# Fitting a nanobody to a barstar family protein

A site built from helices and strands poses a mixed chemical problem: a binder must cover nonpolar side chains while accommodating charges and backbone groups that would otherwise bond to water. Here the site belongs to a barstar family protein from an unclassified Crossiella, and the binder is a nanobody.

Target sequence: MTAVEHVVDGSELRTKRAVLQAFARALSFPDYFGANLDALYDCLTDLSWLPDGAHRLHWTHAEVLRRSDPAAFAGISEVLADAVAANPRLTVQVSA

Starting nanobody: EVQLVESGGGLVQAGGSLRLSCVASGIEVDLSQLAWYRQPPGNERDWVATITVYSTNYADSVKGRFTVSRDNAKNTLYLQMNSLEPEDTATYYCWDAFNQIWGQGTLVTVSS

Backbone model:
Amino acid sequence: MTAVEHVVDGSELRTKRAVLQAFARALSFPDYFGANLDALYDCLTDLSWLPDGAHRLHWTHAEVLRRSDPAAFAGISEVLADAVAANPRLTVQVSA
Amino acid sequence: EVQLVESGGGLVQAGGSLRLSCVASGIEVDLSQLAWYRQPPGNERDWVATITVYSTNYADSVKGRFTVSRDNAKNTLYLQMNSLEPEDTATYYCWDAFNQIWGQGTLVTVSS
């Protein structure tokens, strides 16, 4: 209940790059973000540019990417789980 | 609010089978990274299996005997346990990696 919420609306996001760029905008990733899975992990396990405290990423309509690029969805999902495990400041919700 | 509720535990004879269920609310199991853990009496929780969108992974001690699966219509994660041994006796927990949430657990006792 105390976390800052960051929402990514996935309803028009059909590619890995589009979703990663939306994450970057929602979480204010640094300009050097290269829109790849390694960069996503690095940024999610950092988050030092965000206000102190907990942050929650909510990715809505995620089934859009799951249908259009299931491998990308799986890769992103694994990075999200790994980042949450490594960064106690971060939680994630993924919904249809 | 995210909740995970395990059921299906009980007493079973060695060599028998049980199927555990984990009913989820507040998440969608087919979009989640979920796992089963177990805590033997007097011991720490041990990882049993993980299910992701594309893969399942198992601890060596349960490979070939345990199978995880999902039923999206019921928003439920399953653990099918076959060829049970007394060493499988434990409280079994469902785990959601995204929210870092445990279920309450269901006890499995395997008698010799």

Every structure and outcome here is a computed prediction, with no experiment behind it. Numbering is sequential along each chain and follows no antibody scheme. Each step edits the current lead, the best nanobody so far, within its binding loops, CDR1 to CDR3.

## Valine in place of Ala97

Ala97, in CDR3, only grazes target Ala81 and Val84. If the binder takes on valine here, its predicted engagement with the target is enhanced.

Val97 rests against target Ala81, although binder Gln33 loses its packing on that helix. The larger nonpolar group probably fills space that alanine leaves open. The edit is kept.

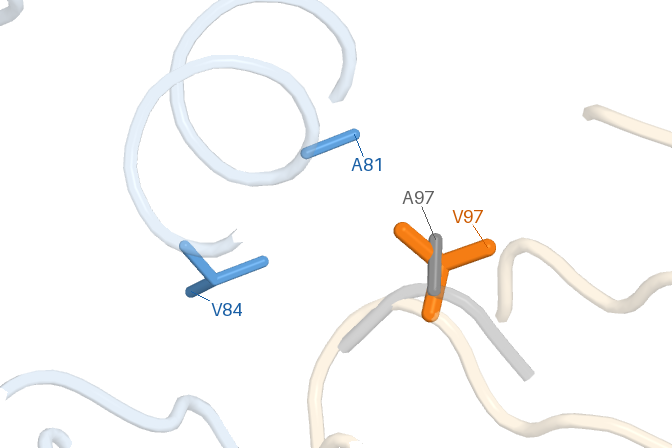
Valine in place of Ala97 beside target Ala81 and Val84, with the old side chain gray, the new one orange and target residues blue. Throughout, dashed lines are the polar contacts of just the one model drawn; a bond that most other predictions lack is treated as absent in the text.

## Isoleucine in place of Phe98

Phe98, in CDR3, lies against target Ser77, Leu80, Ala81, Val92 and Val94, and shares a backbone hydrogen bond with Val92. With isoleucine in its place, predicted binding goes down sharply.

No reliable pose emerges. Isoleucine is hydrophobic too, but its short, branched shape may fail to span helix and strand as a ring does. Phe98 stays.

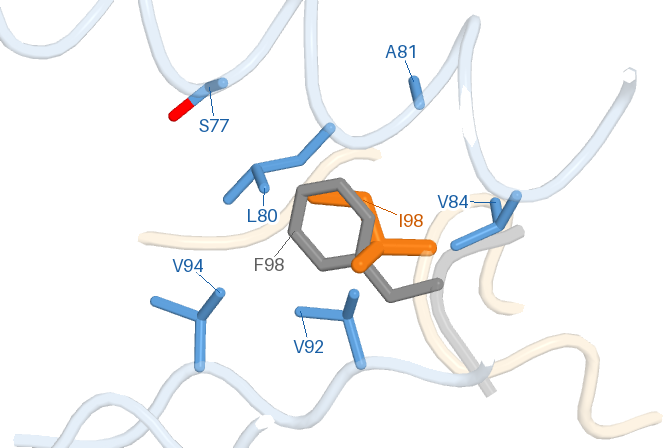
Isoleucine in place of Phe98, with target Leu80, Ala81, Val92 and Val94.

## Leucine in place of Asn99

Asn99, in CDR3, brushes target strand residues Arg56, Thr91, Val92 and Gln93. When introduced here, leucine improves modelled binding.

Leu99 settles against target Arg56, Val92 and Gln93, and the other loops also gain some contacts. Arginine and glutamine have hydrocarbon stems, which plausibly suit leucine. The edit joins the current lead.

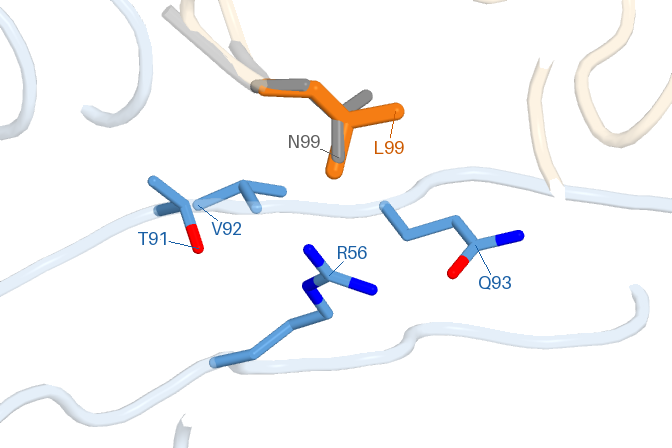
Leucine in place of Asn99, with target Arg56, Thr91, Val92 and Gln93.

## Tryptophan in place of Leu99

Binder Leu99 now touches target Arg56, Val92 and Gln93. With tryptophan in its place, the modelled interface is much less stable.

Trp99 keeps target Arg56 and Gln93 but loses Val92, and contacts shift in the other loops. The bulky ring may disturb how the nanobody sits. Leu99 is retained.

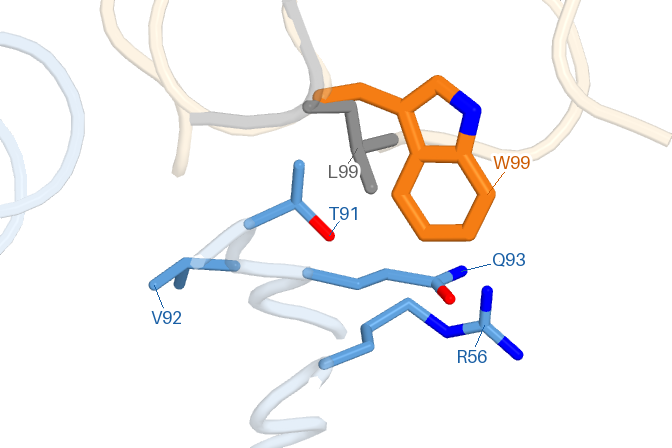
Tryptophan in place of Leu99, with target Arg56, Thr91, Val92 and Gln93.

## Serine in place of Phe98

Binder Phe98 bridges the target helix at Leu80 and the strand at Val92 and Val94. Serine in its place is expected to lower affinity greatly.

The nanobody cannot be placed with confidence. A small hydroxyl side chain presumably leaves this nonpolar patch uncovered, and the edit is dropped.

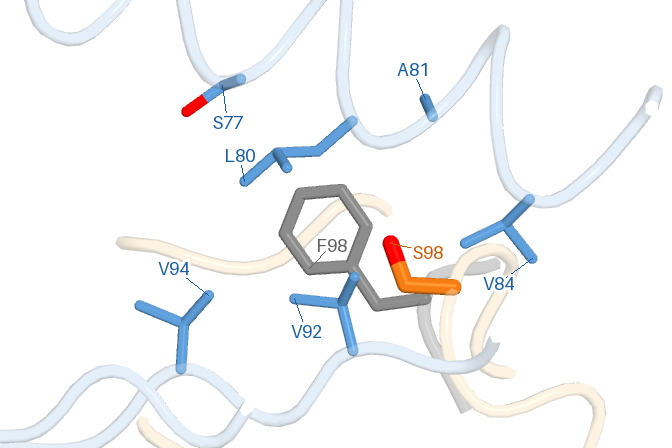
Serine in place of Phe98, laid onto the earlier pose beside target Leu80, Val92 and Val94.

## Valine in place of Ile27

Ile27, in CDR1, makes only glancing contact with target Gln93 and Val94. With valine there, predicted binding is on par with that of the current lead.

Val27 has no persistent target contact, and neighboring binder Glu28 loses its packing. The extra carbon of isoleucine seems to matter little. The current lead stands.

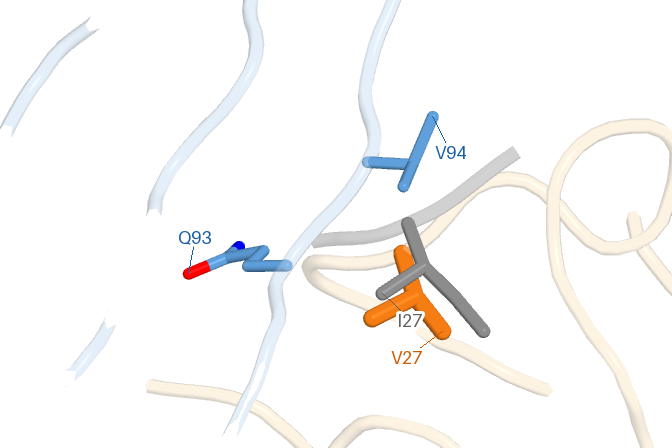
Valine in place of Ile27, with target Gln93 and Val94.

## Phenylalanine in place of Gly26, tryptophan in place of Glu28, alanine in place of Ser32

In CDR1, the Gly26 backbone hydrogen bonds to target Gln93, Glu28 meets target Ser95 and Ala96, and Ser32 skims target Val94. If the binder takes on all three edits, its predicted engagement is impaired.

Phe26 and Trp28 keep the old contacts, while Ala32 makes no lasting one. These contacts do not explain the decline, and no single edit can be blamed. None is kept.

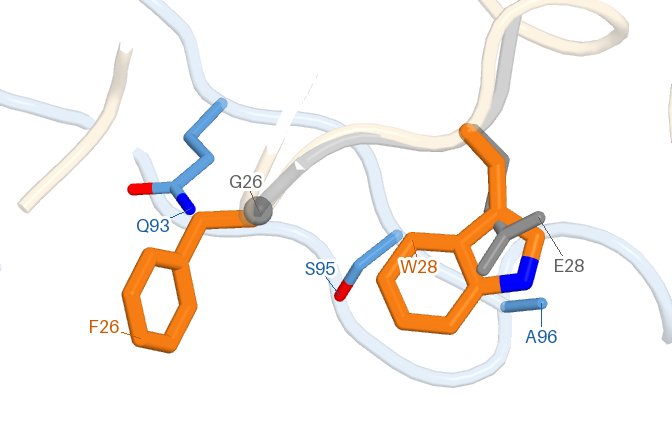
Tryptophan in place of Glu28 and phenylalanine in place of Gly26, with target Gln93, Ser95 and Ala96.

## Histidine in place of Gly26, glutamine in place of Ile27

Binder Gly26 bonds to target Gln93, while Ile27 lightly touches target Gln93 and Val94. With both edits, computed binding falls steeply.

No dependable pose results, and both are discarded. Both steps that replace Gly26 fare worse, so the loop may need glycine's conformational freedom, though neither isolates it.

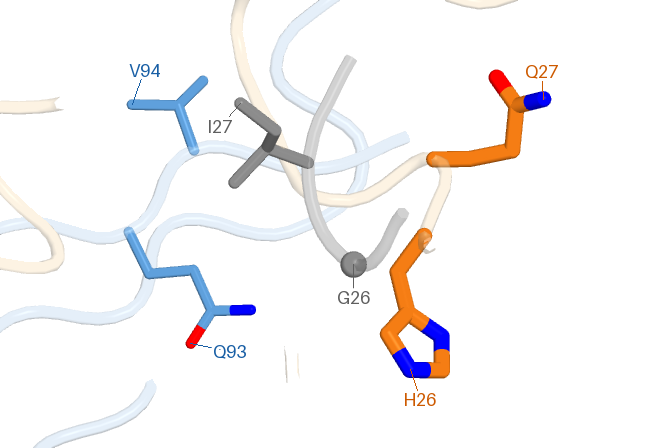
Histidine in place of Gly26 and glutamine in place of Ile27, laid onto the earlier pose beside target Gln93 and Val94.

## Leucine in place of Tyr54, tryptophan in place of Phe98

Tyr54, in CDR2, leans on target Ala74 and Glu78, while binder Phe98 covers the patch between helix and strand. Introduced together, these edits have little effect on predicted binding.

Leu54 retains only target Ala74. Trp98 reproduces phenylalanine's contacts, including the backbone bond, which suggests that the patch accepts either aromatic ring. The pair is not adopted.

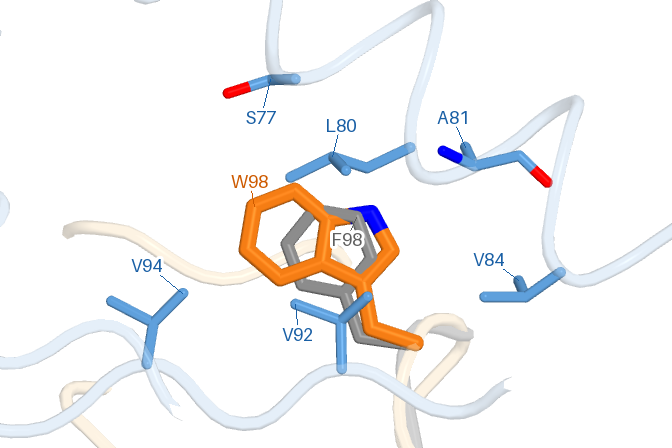
Tryptophan in place of Phe98, with target Ser77, Leu80, Ala81, Val92 and Val94.

## Aspartate in place of Tyr54, lysine in place of Gln100

Binder Tyr54 touches target Ala74 and Glu78, and Gln100, in CDR3, touches target Val84. After both edits, the modelled interface is more stable.

Asp54 scarcely reaches target Ala74. Lys100 lies against target Val84 and Thr91 and hydrogen bonds to the backbone of Val84, Asn87 and Leu90. Carbonyl oxygens at a helix end suit a positive amine, so lysine is the likelier contributor, though it is not tested alone. Both edits are carried forward.

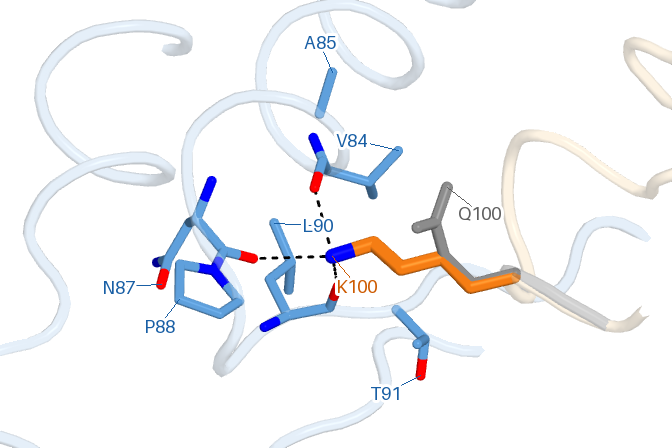
Lysine in place of Gln100, with target Val84, Asn87, Leu90 and Thr91.

## Glutamate in place of Phe98, phenylalanine in place of Leu99

Binder Phe98 occupies the nonpolar patch, and Leu99 meets target Arg56, Val92 and Gln93. These two edits are expected to lower affinity severely.

The pose becomes uncertain. Burying a carboxylate among hydrocarbons is probably costly, although the larger residue at 99 may contribute. Neither edit is kept.

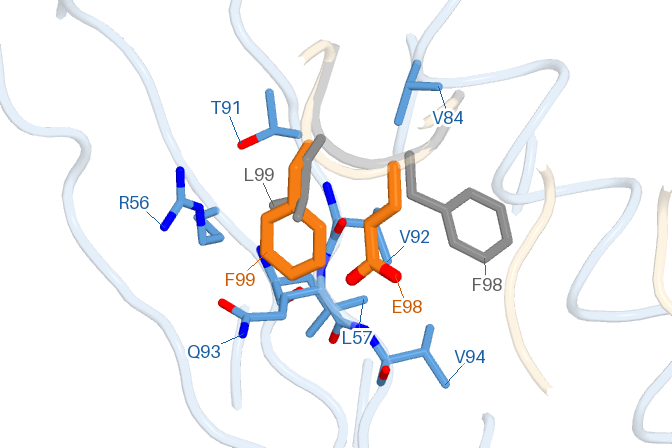
Glutamate in place of Phe98 and phenylalanine in place of Leu99, laid onto the earlier pose beside target Arg56, Val92 and Val94.

## Valine in place of Glu28, glutamine in place of Asp30, valine in place of Leu31

In CDR1, Glu28 now just reaches target Ala96, Asp30 forms a salt bridge with target Arg66, and Leu31 nestles among target Glu63, Arg66, Phe73, Ser95 and Ala96. Predicted binding after these edits is far worse than that of the current lead.

Val28 gains a backbone bond to target Val94, but the salt bridge disappears and Val31 moves to target Leu80, Ala81 and Val94. The loop appears to lose its anchorage. The set is rejected.

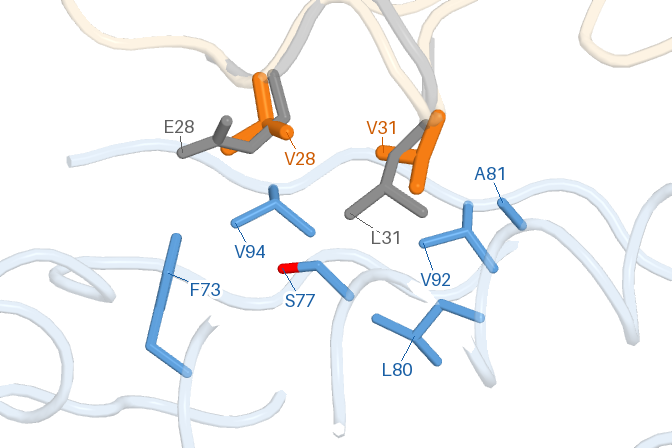
Valine in place of both Leu31 and Glu28, with the old binder laid onto the new pose beside target Phe73, Leu80 and Val94.

## Asparagine in place of Gln33, threonine in place of Leu99, arginine in place of Lys100

Gln33, in CDR1, bonds to the backbone of target Ser77. Binder Leu99 lies on the target strands, and Lys100 bonds to the helix end. If the binder takes on all three edits, its predicted engagement is preserved.

Asn33 loses the bond, and Thr99 touches only target Gln93. Arg100 bonds to the backbone of target Val84, Pro88 and Leu90. Gains elsewhere, including a backbone bond from binder Glu28 to target Val94, may offset the losses. The current lead is unchanged.

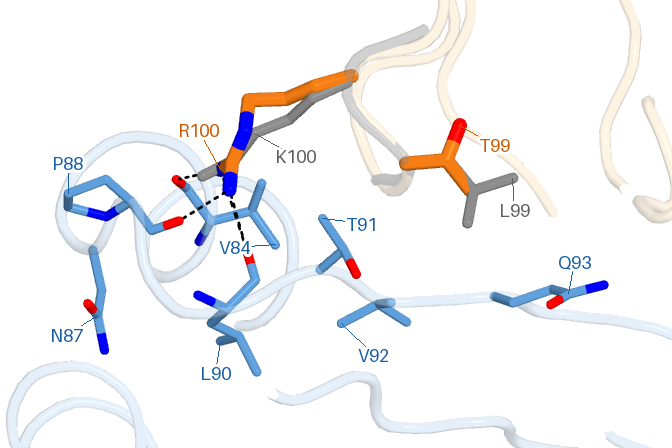
Arginine in place of Lys100 and threonine in place of Leu99, with target Val84, Pro88, Leu90 and Gln93.

## Arginine in place of Lys100

Binder Lys100 bonds to the backbone of target Val84, Asn87 and Leu90. With arginine as the only edit, predicted binding drops sharply.

No trustworthy pose is found, so positive charge alone seems insufficient. Since arginine is tolerated in the previous step, its broader tip may fit only when other residues change too. Lys100 stays.

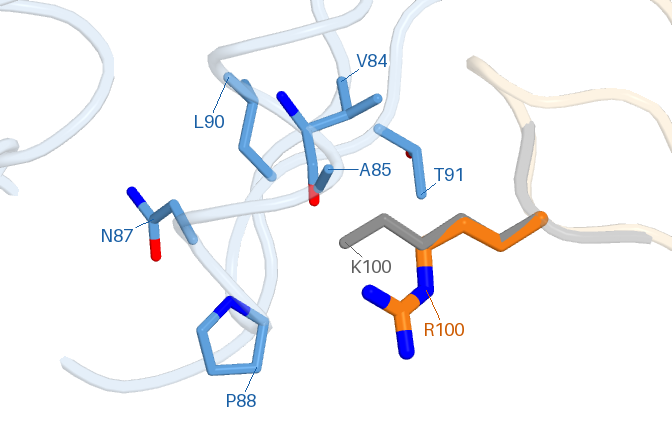
Arginine in place of Lys100, laid onto the earlier pose beside target Val84, Asn87 and Leu90.

## Lysine in place of Ser55

Ser55, in CDR2, has no regular partner on the target. When introduced here, lysine leaves modelled binding about the same.

Lys55 forms a salt bridge with target Glu78, but the cost of drawing both charges away from water may cancel the attraction. The edit is not taken up.

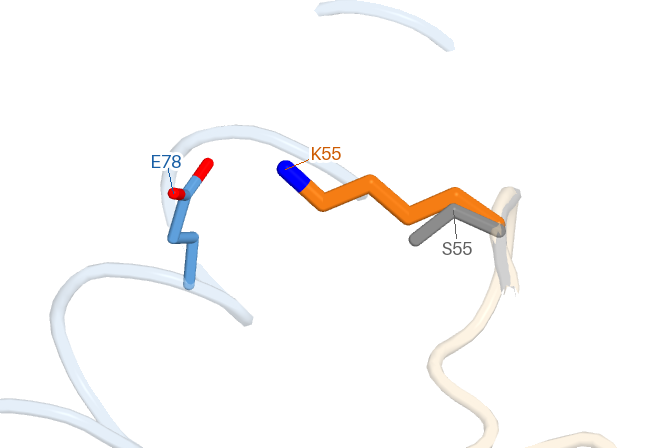
Lysine in place of Ser55, with target Glu78.

## Phenylalanine in place of Leu31 and Leu34, lysine in place of Asn57

Binder Leu31 contacts target Glu63, Arg66, Phe73, Ser95 and Ala96, whereas Leu34 in CDR1 and Asn57 in CDR2 make no sustained contact. After the three edits, the interface is predicted to be more stable.

Phe31 adds target Ala62 and Val94 while giving up Ser95, and Phe34 and Lys57 remain off the interface. The ring plausibly fills its site better, though indirect effects of the other edits cannot be excluded. All three are kept.

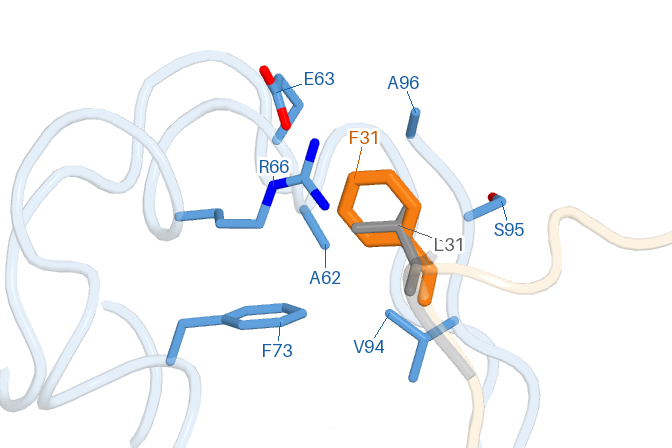
Phenylalanine in place of Leu31, with target Ala62, Glu63, Arg66, Phe73 and Val94.

## The resulting nanobody

The best design carries Phe31, Phe34, Asp54, Lys57, Val97, Leu99 and Lys100, and is predicted to bind far better than the start.

Its sequence: EVQLVESGGGLVQAGGSLRLSCVASGIEVDFSQFAWYRQPPGNERDWVATITVDSTKYADSVKGRFTVSRDNAKNTLYLQMNSLEPEDTATYYCWDVFLKIWGQGTLVTVSS

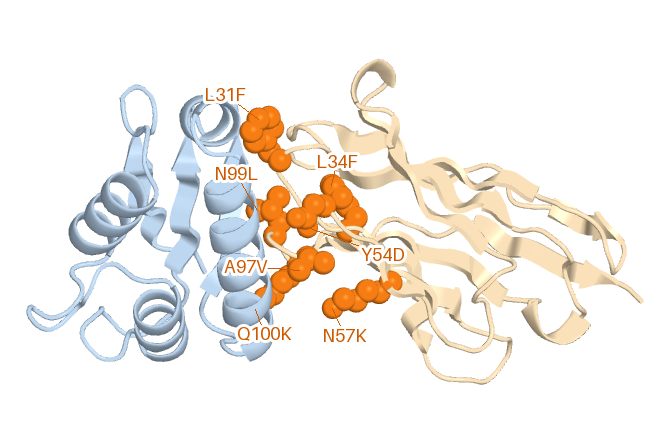
The whole complex, with the target pale blue, the binder pale orange and side chains that differ from the start as orange spheres.

## What this target wants from a binder

The predictions favor an aromatic ring at binder position 98, spanning the target's helix and strand. Phenylalanine serves, and tryptophan is tolerated in a paired edit. Beside it they favor moderate nonpolar side chains, valine at 97 and leucine at 99, followed by lysine at 100 to meet the target backbone. In CDR1, the favored design has a large hydrophobic residue at 31 near target Phe73, aspartate at 30 facing target Arg66, and glycine at 26, although these positions are tested only in combinations.

The predictions argue against isoleucine or polar residues at 98, tryptophan at 99, arginine alone at 100, and edits that dislodge CDR1 from target Arg66. An added salt bridge from position 55 brings no computed gain, so fit at the central positions appears to matter more than extra charge at the edge.